# An antibody Fv against a putative Se/S carrier protein

Our starting design is an antibody Fv, a pair of heavy and light variable domains, set against a putative Se/S carrier protein-like domain-containing protein from Cryptobacterium curtum. Every structure and outcome here is computed, and none rests on a binding measurement.

The target: MSSAGSALHKEHLIVPFDSTTDALALQACAQRYGLVGRLIPIPRTLSAGCGMAWKEPVAHRSLLEATLAAENLEHSAIVQMRLR

The starting design: VH: QVQLQQSDAELVKPGASVKISCKASGYTGPPYMMHWVKQKPEQGLEWIGYILTEDGLTKYNEKFKGKATLTADKSSSTAYMQLNSLTSEDSAVYFCKMLPLDYWGQGTTLTVSS VL: DIVMTQSQKFMSTSLGNRVSVTCKASQNIISSVAWFQQKPGQSPKTLIYSATKRFSGVPDRFTGSGSGTDFTLTINNVQSEDLAEYFCQQDYQPPETFGGGTKLEIK

Predicted complex (target, then binder):
Amino acid sequence: MSSAGSALHKEHLIVPFDSTTDALALQACAQRYGLVGRLIPIPRTLSAGCGMAWKEPVAHRSLLEATLAAENLEHSAIVQMRLR
Amino acid sequence: QVQLQQSDAELVKPGASVKISCKASGYTGPPYMMHWVKQKPEQGLEWIGYILTEDGLTKYNEKFKGKATLTADKSSSTAYMQLNSLTSEDSAVYFCKMLPLDYWGQGTTLTVSS
Amino acid sequence: DIVMTQSQKFMSTSLGNRVSVTCKASQNIISSVAWFQQKPGQSPKTLIYSATKRFSGVPDRFTGSGSGTDFTLTINNVQSEDLAEYFCQQDYQPPETFGGGTKLEIK
């Protein structure tokens, strides 16, 4: 049972991108690979060149990593964080 | 060398249910999606949905919610589509398609007749 | 739902020619388009994915191009075995949708 506000079960993986090209490329192939997330403005605690990041449920870490590798996309380190 | 082998053609009466199988023979790789597609004679293709083998996540075309149920058995590398409350509108060829590898099954013809 | 429109239902050409099959999406889908070939009595076969990427084993005379809303499958040096119907599909967002198809005839 979650504590006040149920905040602890909203963990996400955040993939910051340095370029809009790589961010849009992930968006374009996400459905094909079964990713369920979306592009978001990069959280202000992180810094990336194009100001965009991909947000994915934490349960899909291996799927997300396999996608980024298979499509040879450049990105900054994947960060796990709780988002409201 | 992966082959998608679908179950044999079905002839059924209205109101019945059918379960079509799609086996990924020779596949030992990472998790994949199995998509299902409907094709009626002289008509286009309709996407039904998919199942992700990693965690059983499904997505359905809203048109097929309640009509189709997608499941998978990892141990046998087989995906299933159950179609319920069959009517003549369900008569079609049904294909499975494995992504991201882009292999198609041979198709399963379903004929619903009274 | 995203509508994929193939404006030409039939096309006719001669061996060795170049033919282009077009597909228009009802909204920007970046490059989330696949192209399939279906010969009479057979299951579809993937030619192109992600708008421009050729599937393994597909002859290099098949090329895909376009982005955004306008997409093209080009067949160079058309061969007799290219007699088929060609479909585009968007896989940008559910429900995934297909174009109506273009039947290629070879005179």

Numbering runs sequentially along each chain, and binder residues are marked heavy or light.

The Fv sits over the target helix carrying Q27, A28, Q31, R32 and Y33. Target R32 forms a salt bridge with heavy D102 and lies against light Y49. To one side, heavy L52, E54 and D55 reach target H60, S62 and L63, while light K53 pairs with target E71. This is our first working design.

## 1. Heavy 100

We begin in CDR-H3, with P to G at heavy position 100. The variant is expected to be a much weaker binder. Proline rests on target Y33, and its backbone hydrogen-bonds to target R32. With glycine, no reliable binding arrangement emerges. Losing the ring probably costs both a nonpolar surface and a restraint on the loop.

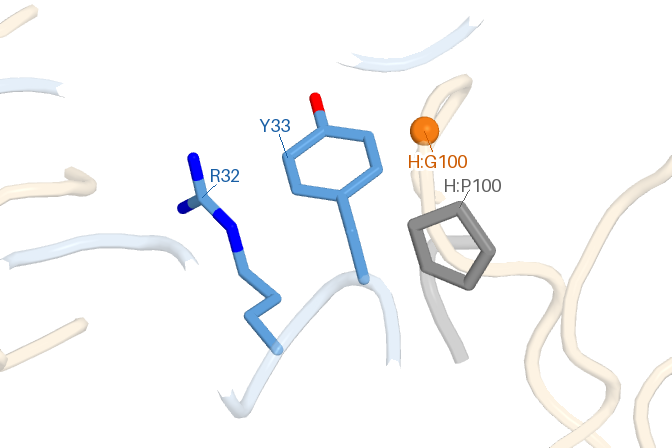
P to G at heavy 100 near target R32 and Y33, with the old side chain gray, the new one orange and target residues blue. Each close-up shows one of several predicted models, with close polar atoms joined by dashes; the text goes by what most predictions agree on, which may be fewer bonds.

## 2. Light 94

Next comes P to A at light position 94, in CDR-L3. Predicted binding is essentially unchanged. Proline lies against target Q31 and alanine only grazes it, so this contact seems to contribute little. We keep proline.

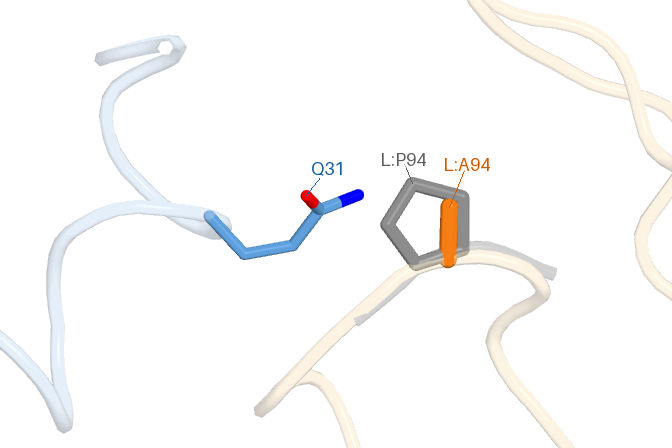
P to A at light 94, beside target Q31.

## 3. Heavy 50, light 32 and 49

Now we combine Y to I at heavy position 50, S to Y at light 32, and Y to V at light 49. The modelled interface deteriorates sharply, leaving the placement uncertain.

Beforehand, heavy Y50 skims target Q31, G34 and V36, light S32 hydrogen-bonds to the backbone of target A28, and framework light Y49 leans on target R32. A tyrosine at light 32 might crowd the helix, but we cannot single out one substitution.

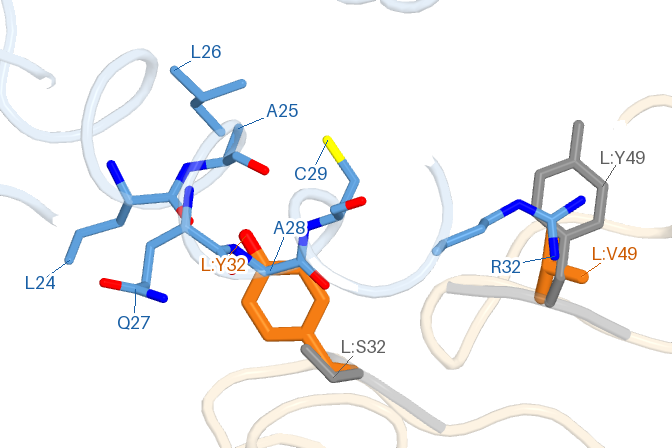
S to Y at light 32 and Y to V at light 49, laid onto the earlier design's pose, near target L24 through C29 and R32.

## 4. Heavy 50 and 54, light 92

This variant has Y to V at heavy position 50, E to R at heavy 54, and Y to W at light 92. It is predicted to weaken binding greatly, and its position on the target is unresolved.

The original tyrosines touch the target only faintly, while heavy E54 in CDR-H2 hydrogen-bonds to target S62. Arginine reverses that residue's charge. Both this variant and the last remove heavy Y50, which is suggestive but does not isolate it.

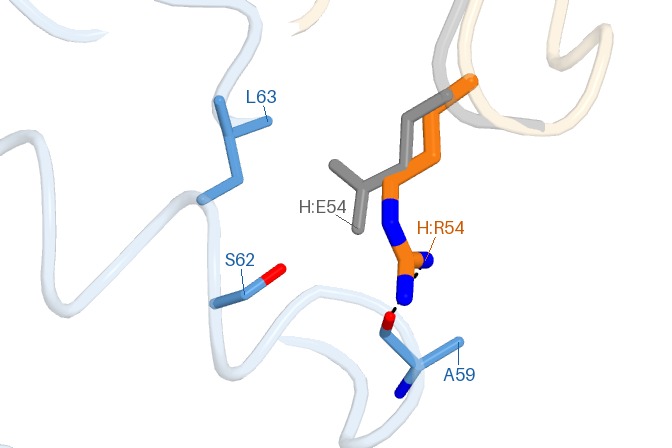
E to R at heavy 54, near target A59, S62 and L63.

## 5. Light 94

With P to Y at light position 94, we expect a weaker binder. Tyrosine still meets target Q31, and the backbone of light D91 gains a hydrogen bond to it. However, light E96 loses its packing there, and light I30 leaves target Q27. Since alanine is tolerated, the trouble may be bulk displacing the neighbors.

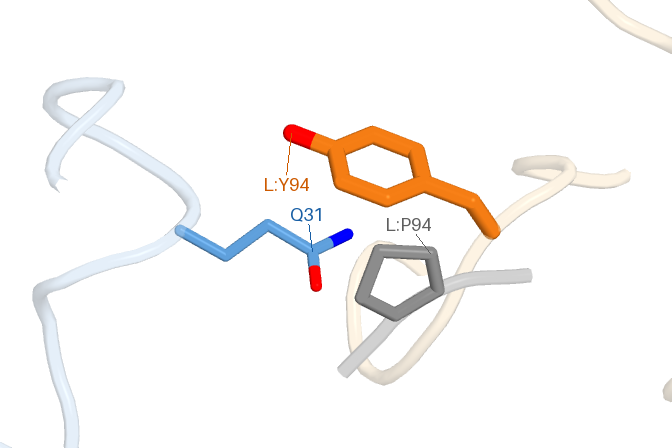
P to Y at light 94, beside target Q31.

## 6. Heavy 33, light 32 and 92

Here we have M to T at heavy position 33, S to G at light 32, and Y to F at light 92. The modelled interface improves, and this becomes the working design.

In CDR-H1, methionine spreads across target R32, Y33 and G34, whereas threonine nestles against Y33 and hydrogen-bonds to its backbone. Light G32 gives up serine's bond to target A28, but light F92 now presses on that alanine, a good nonpolar match.

Elsewhere, heavy P31 reaches target S62, while target R32 gains packing from heavy L99 and a salt bridge from light D91. Smaller side chains may allow a closer seat, though the credit belongs to the combination.

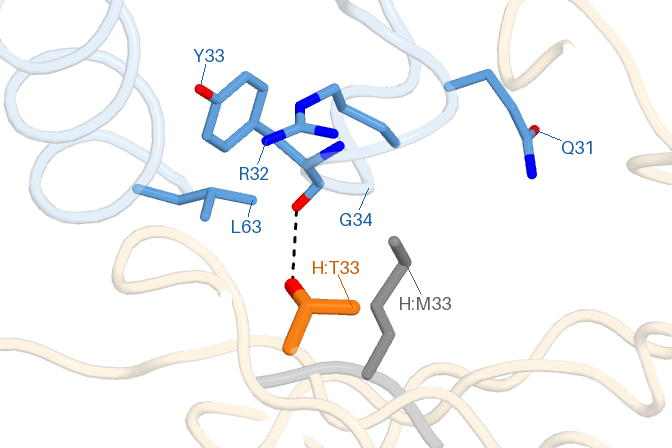
M to T at heavy 33, with target Q31, R32, Y33, G34 and L63.

## 7. Heavy 99 and 100, light 34

Take L to Y at heavy position 99, P to Y at heavy 100, and A to L at light 34. Together they are predicted to weaken binding severely, with no dependable docking. The heavy pair ordinarily covers target R32 and Y33, and light A34 just reaches R32. Every replacement is larger, so crowding is plausible, as is the loss of proline's restraint.

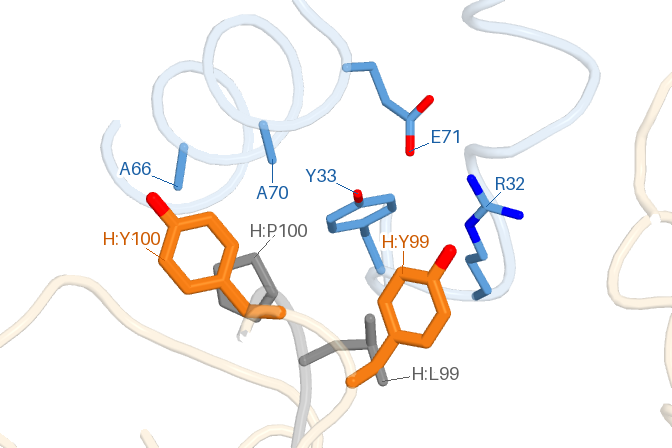
L to Y at heavy 99 and P to Y at heavy 100, near target R32, Y33, A66, A70 and E71.

## 8. Light 30

I to L at light position 30, in CDR-L1, leaves the modelled interface about as good as before. Leucine keeps the contact with target A28 and adds Q27. Either aliphatic shape seems to suit this helix face, and isoleucine stays.

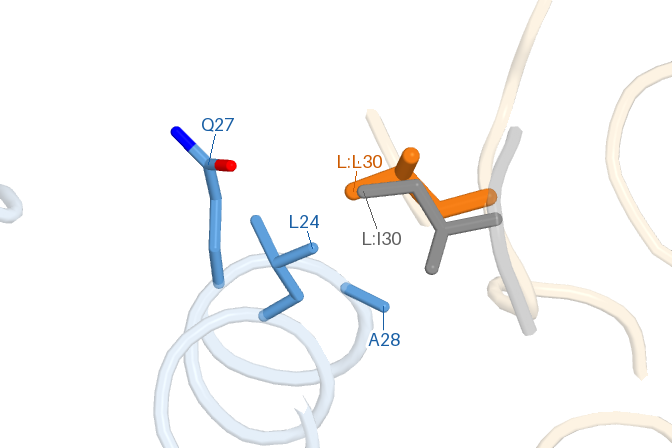
I to L at light 30, facing target L24, Q27 and A28.

## 9. Heavy 35

What about H to R at heavy position 35? Expected binding hardly moves. Histidine hydrogen-bonds to the backbone of target R32. Arginine keeps that bond, reaches the backbone of target Q31 and lies along R32. Bringing like charges together may offset those gains, and we retain histidine.

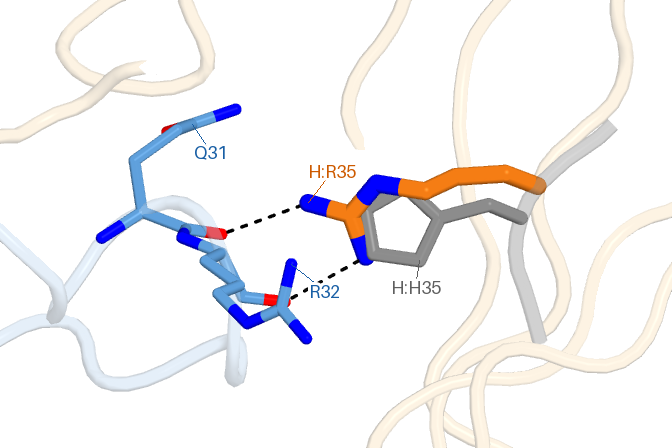
H to R at heavy 35, beside target Q31 and R32.

## 10. Light 91

For D to L at light position 91, predicted binding is again level. The salt bridge to target R32 disappears, but leucine preserves the packing, and its backbone hydrogen-bonds to target Q31. Arginine's hydrocarbon stem can accept a nonpolar neighbor, which may explain the even trade. Aspartate remains.

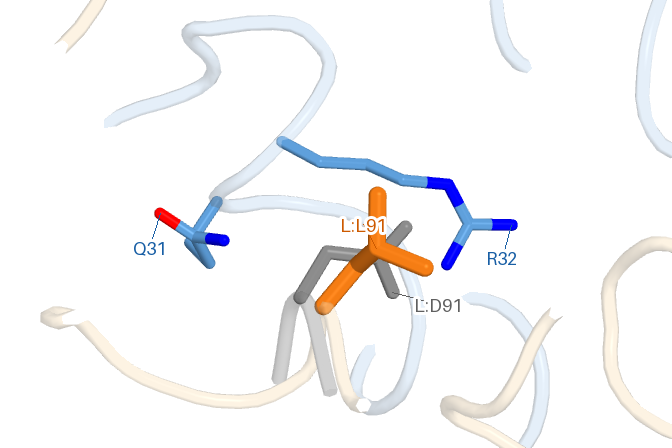
D to L at light 91, beside target Q31 and R32.

## 11. Light 31

S to T at light position 31 is predicted to strengthen binding, and we carry it forward. Serine brushes target A28, and threonine, with its extra methyl, only brushes A25 and A28. That scarcely explains the gain.

The larger changes lie elsewhere. Heavy T33 and Y50 gain hydrogen bonds to the backbones of target R32 and Q31, respectively, and light S50 bonds to R32. Meanwhile, heavy D102 loses its salt bridge and light Y49 and E96 lose packing. The benefit may come from this reseating.

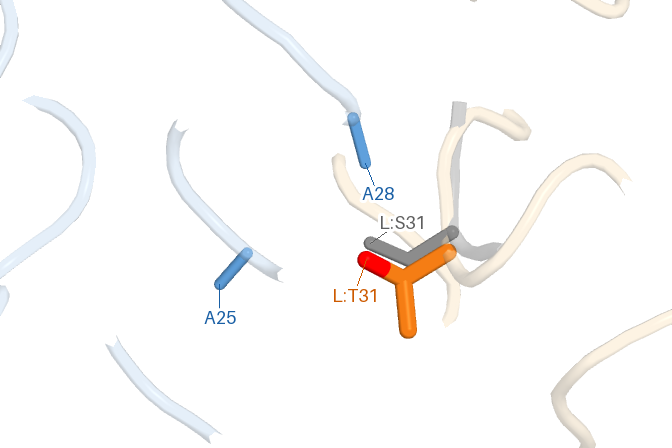
S to T at light 31, near target A25 and A28.

## 12. Heavy 100

Now consider P to E at heavy position 100. The modelled interface deteriorates badly, and the Fv finds no convincing placement. Glutamate replaces the ring resting on target Y33 with a flexible, charged side chain, probably a poor fit for this largely nonpolar spot.

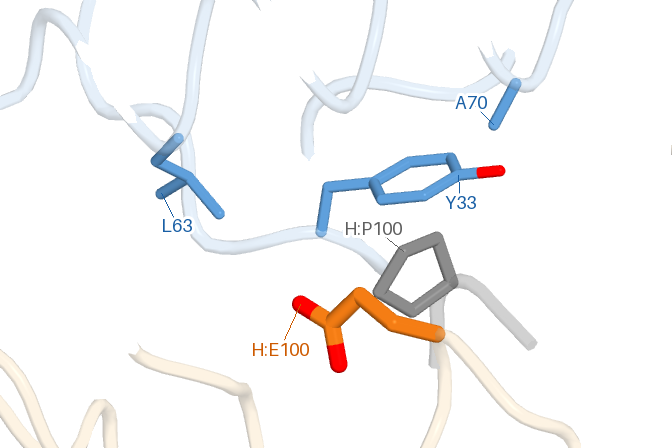
P to E at heavy 100, near target Y33, L63 and A70.

## 13. Heavy 30

With P to I at heavy position 30, in CDR-H1, expected binding holds steady. Proline sits against target A66, while isoleucine makes only glancing contact. This contact appears forgiving, and proline stays.

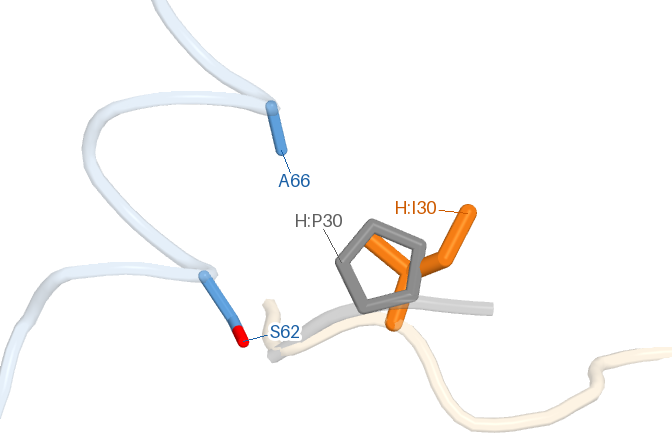
P to I at heavy 30, near target S62 and A66.

## 14. Heavy 100

P to V at heavy position 100 is expected to give a weaker binder. Valine makes no persistent target contact, so the packing on target Y33 is lost. It does less harm than glycine or glutamate, suggesting that compact nonpolar character helps, but that proline's shape matters too.

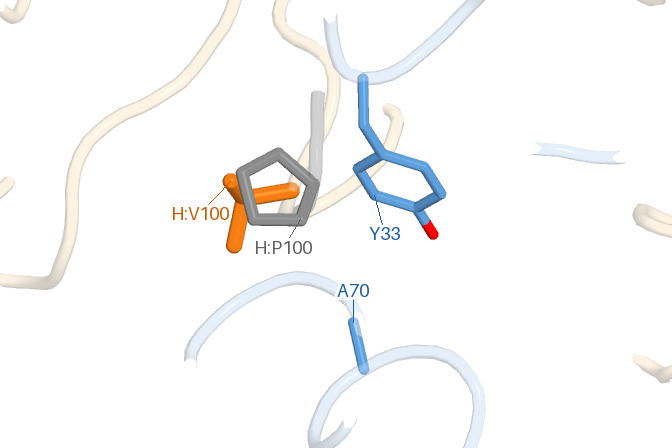
P to V at heavy 100, near target Y33 and A70.

## 15. Heavy 35

Changing H to Q at heavy position 35 is predicted to weaken binding. Histidine by now both lies against target R32 and bonds to its backbone, whereas glutamine hardly reaches it.

The hydrogen bonds gained with light T31 vanish. Heavy T33 returns to the backbone of target Y33, and heavy D102 and light Y49 rejoin R32, without making up the loss. Histidine and arginine both hold the R32 backbone, which may be what this position needs.

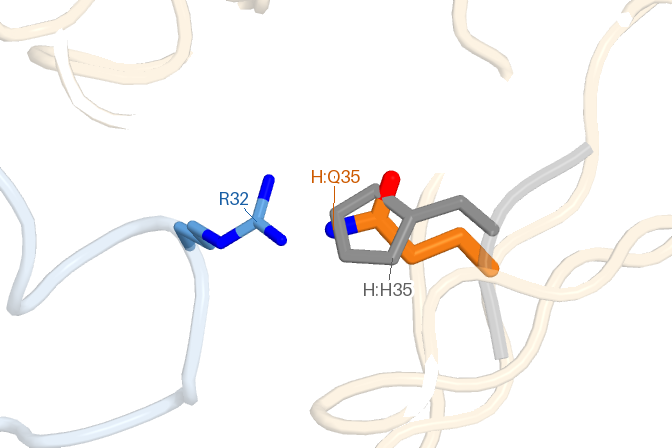
H to Q at heavy 35, beside target R32.

## 16. Heavy 99

With L to I at heavy position 99, the modelled interface improves, giving a new working design. Both isomers lie against target R32 and Y33. Around target Q31, heavy Y50 and light E96 gain packing, while heavy Y50 and light D91 lose hydrogen bonds. Branching nearer the backbone may adjust how CDR-H3 sits, though the contacts do not settle the cause.

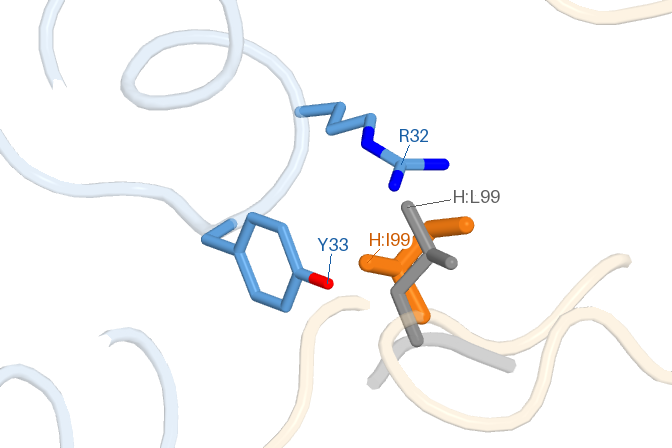
L to I at heavy 99, against target R32 and Y33.

## 17. Heavy 31, light 31 and 92

This variant joins P to Y at heavy position 31, T to P at light 31, and F to S at light 92. We expect it to be a weaker binder.

Heavy Y31 keeps target S62 but loses L63. Light P31, like threonine, only grazes target A28, and light S92 gives up phenylalanine's firm contact there. Heavy P30 and Y50 also lose packing, and heavy T33 shifts its backbone bond from target R32 to Y33. Thinner nonpolar coverage is a plausible cause, but the substitutions cannot be separated.

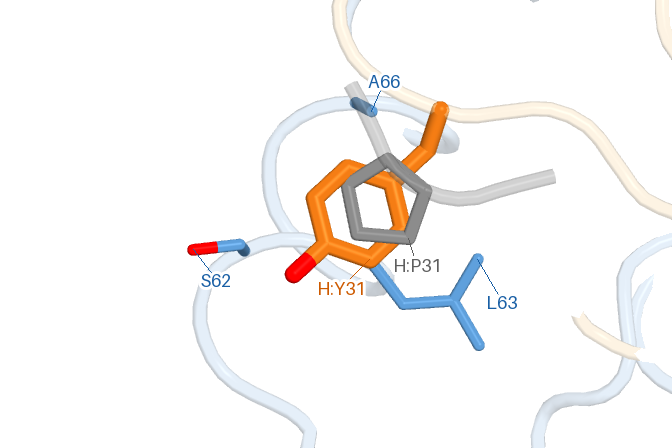
P to Y at heavy 31, near target S62, L63 and A66.

## What this target wants

The best design is variant 16, predicted to bind far more strongly than the start, with a confidently modelled interface. It carries heavy T33 and I99, and light T31, G32 and F92.

Its sequence: VH: QVQLQQSDAELVKPGASVKISCKASGYTGPPYTMHWVKQKPEQGLEWIGYILTEDGLTKYNEKFKGKATLTADKSSSTAYMQLNSLTSEDSAVYFCKMIPLDYWGQGTTLTVSS VL: DIVMTQSQKFMSTSLGNRVSVTCKASQNIITGVAWFQQKPGQSPKTLIYSATKRFSGVPDRFTGSGSGTDFTLTINNVQSEDLAEYFCQQDFQPPETFGGGTKLEIK

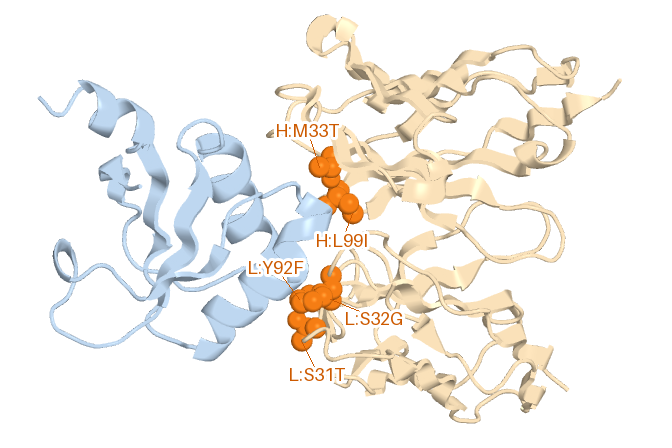
The final complex, with the target pale blue, the binder pale orange and side chains that differ from the start as orange spheres.

The predictions favor a close fit around target R32 and Y33. That means proline at heavy 100 and isoleucine at heavy 99 for packing, with hydrogen-bond donors at heavy 33 and 35 for the R32 backbone. Light S50 and D91 also engage that arginine, though the salt bridge is replaceable.

Around this center, the favored design lays nonpolar light I30 and F92 over target A28, with small residues at light 31 and 32. Heavy Y50 and light E96 hold target Q31, heavy P31, L52 and D55 cover the patch from target H60 to L63, and light Y49, S50 and K53 meet target E71.

The predictions argue against replacing heavy P100, placing glutamine at heavy 35 or tyrosine at light 94, and, less certainly, enlarging several central side chains at once.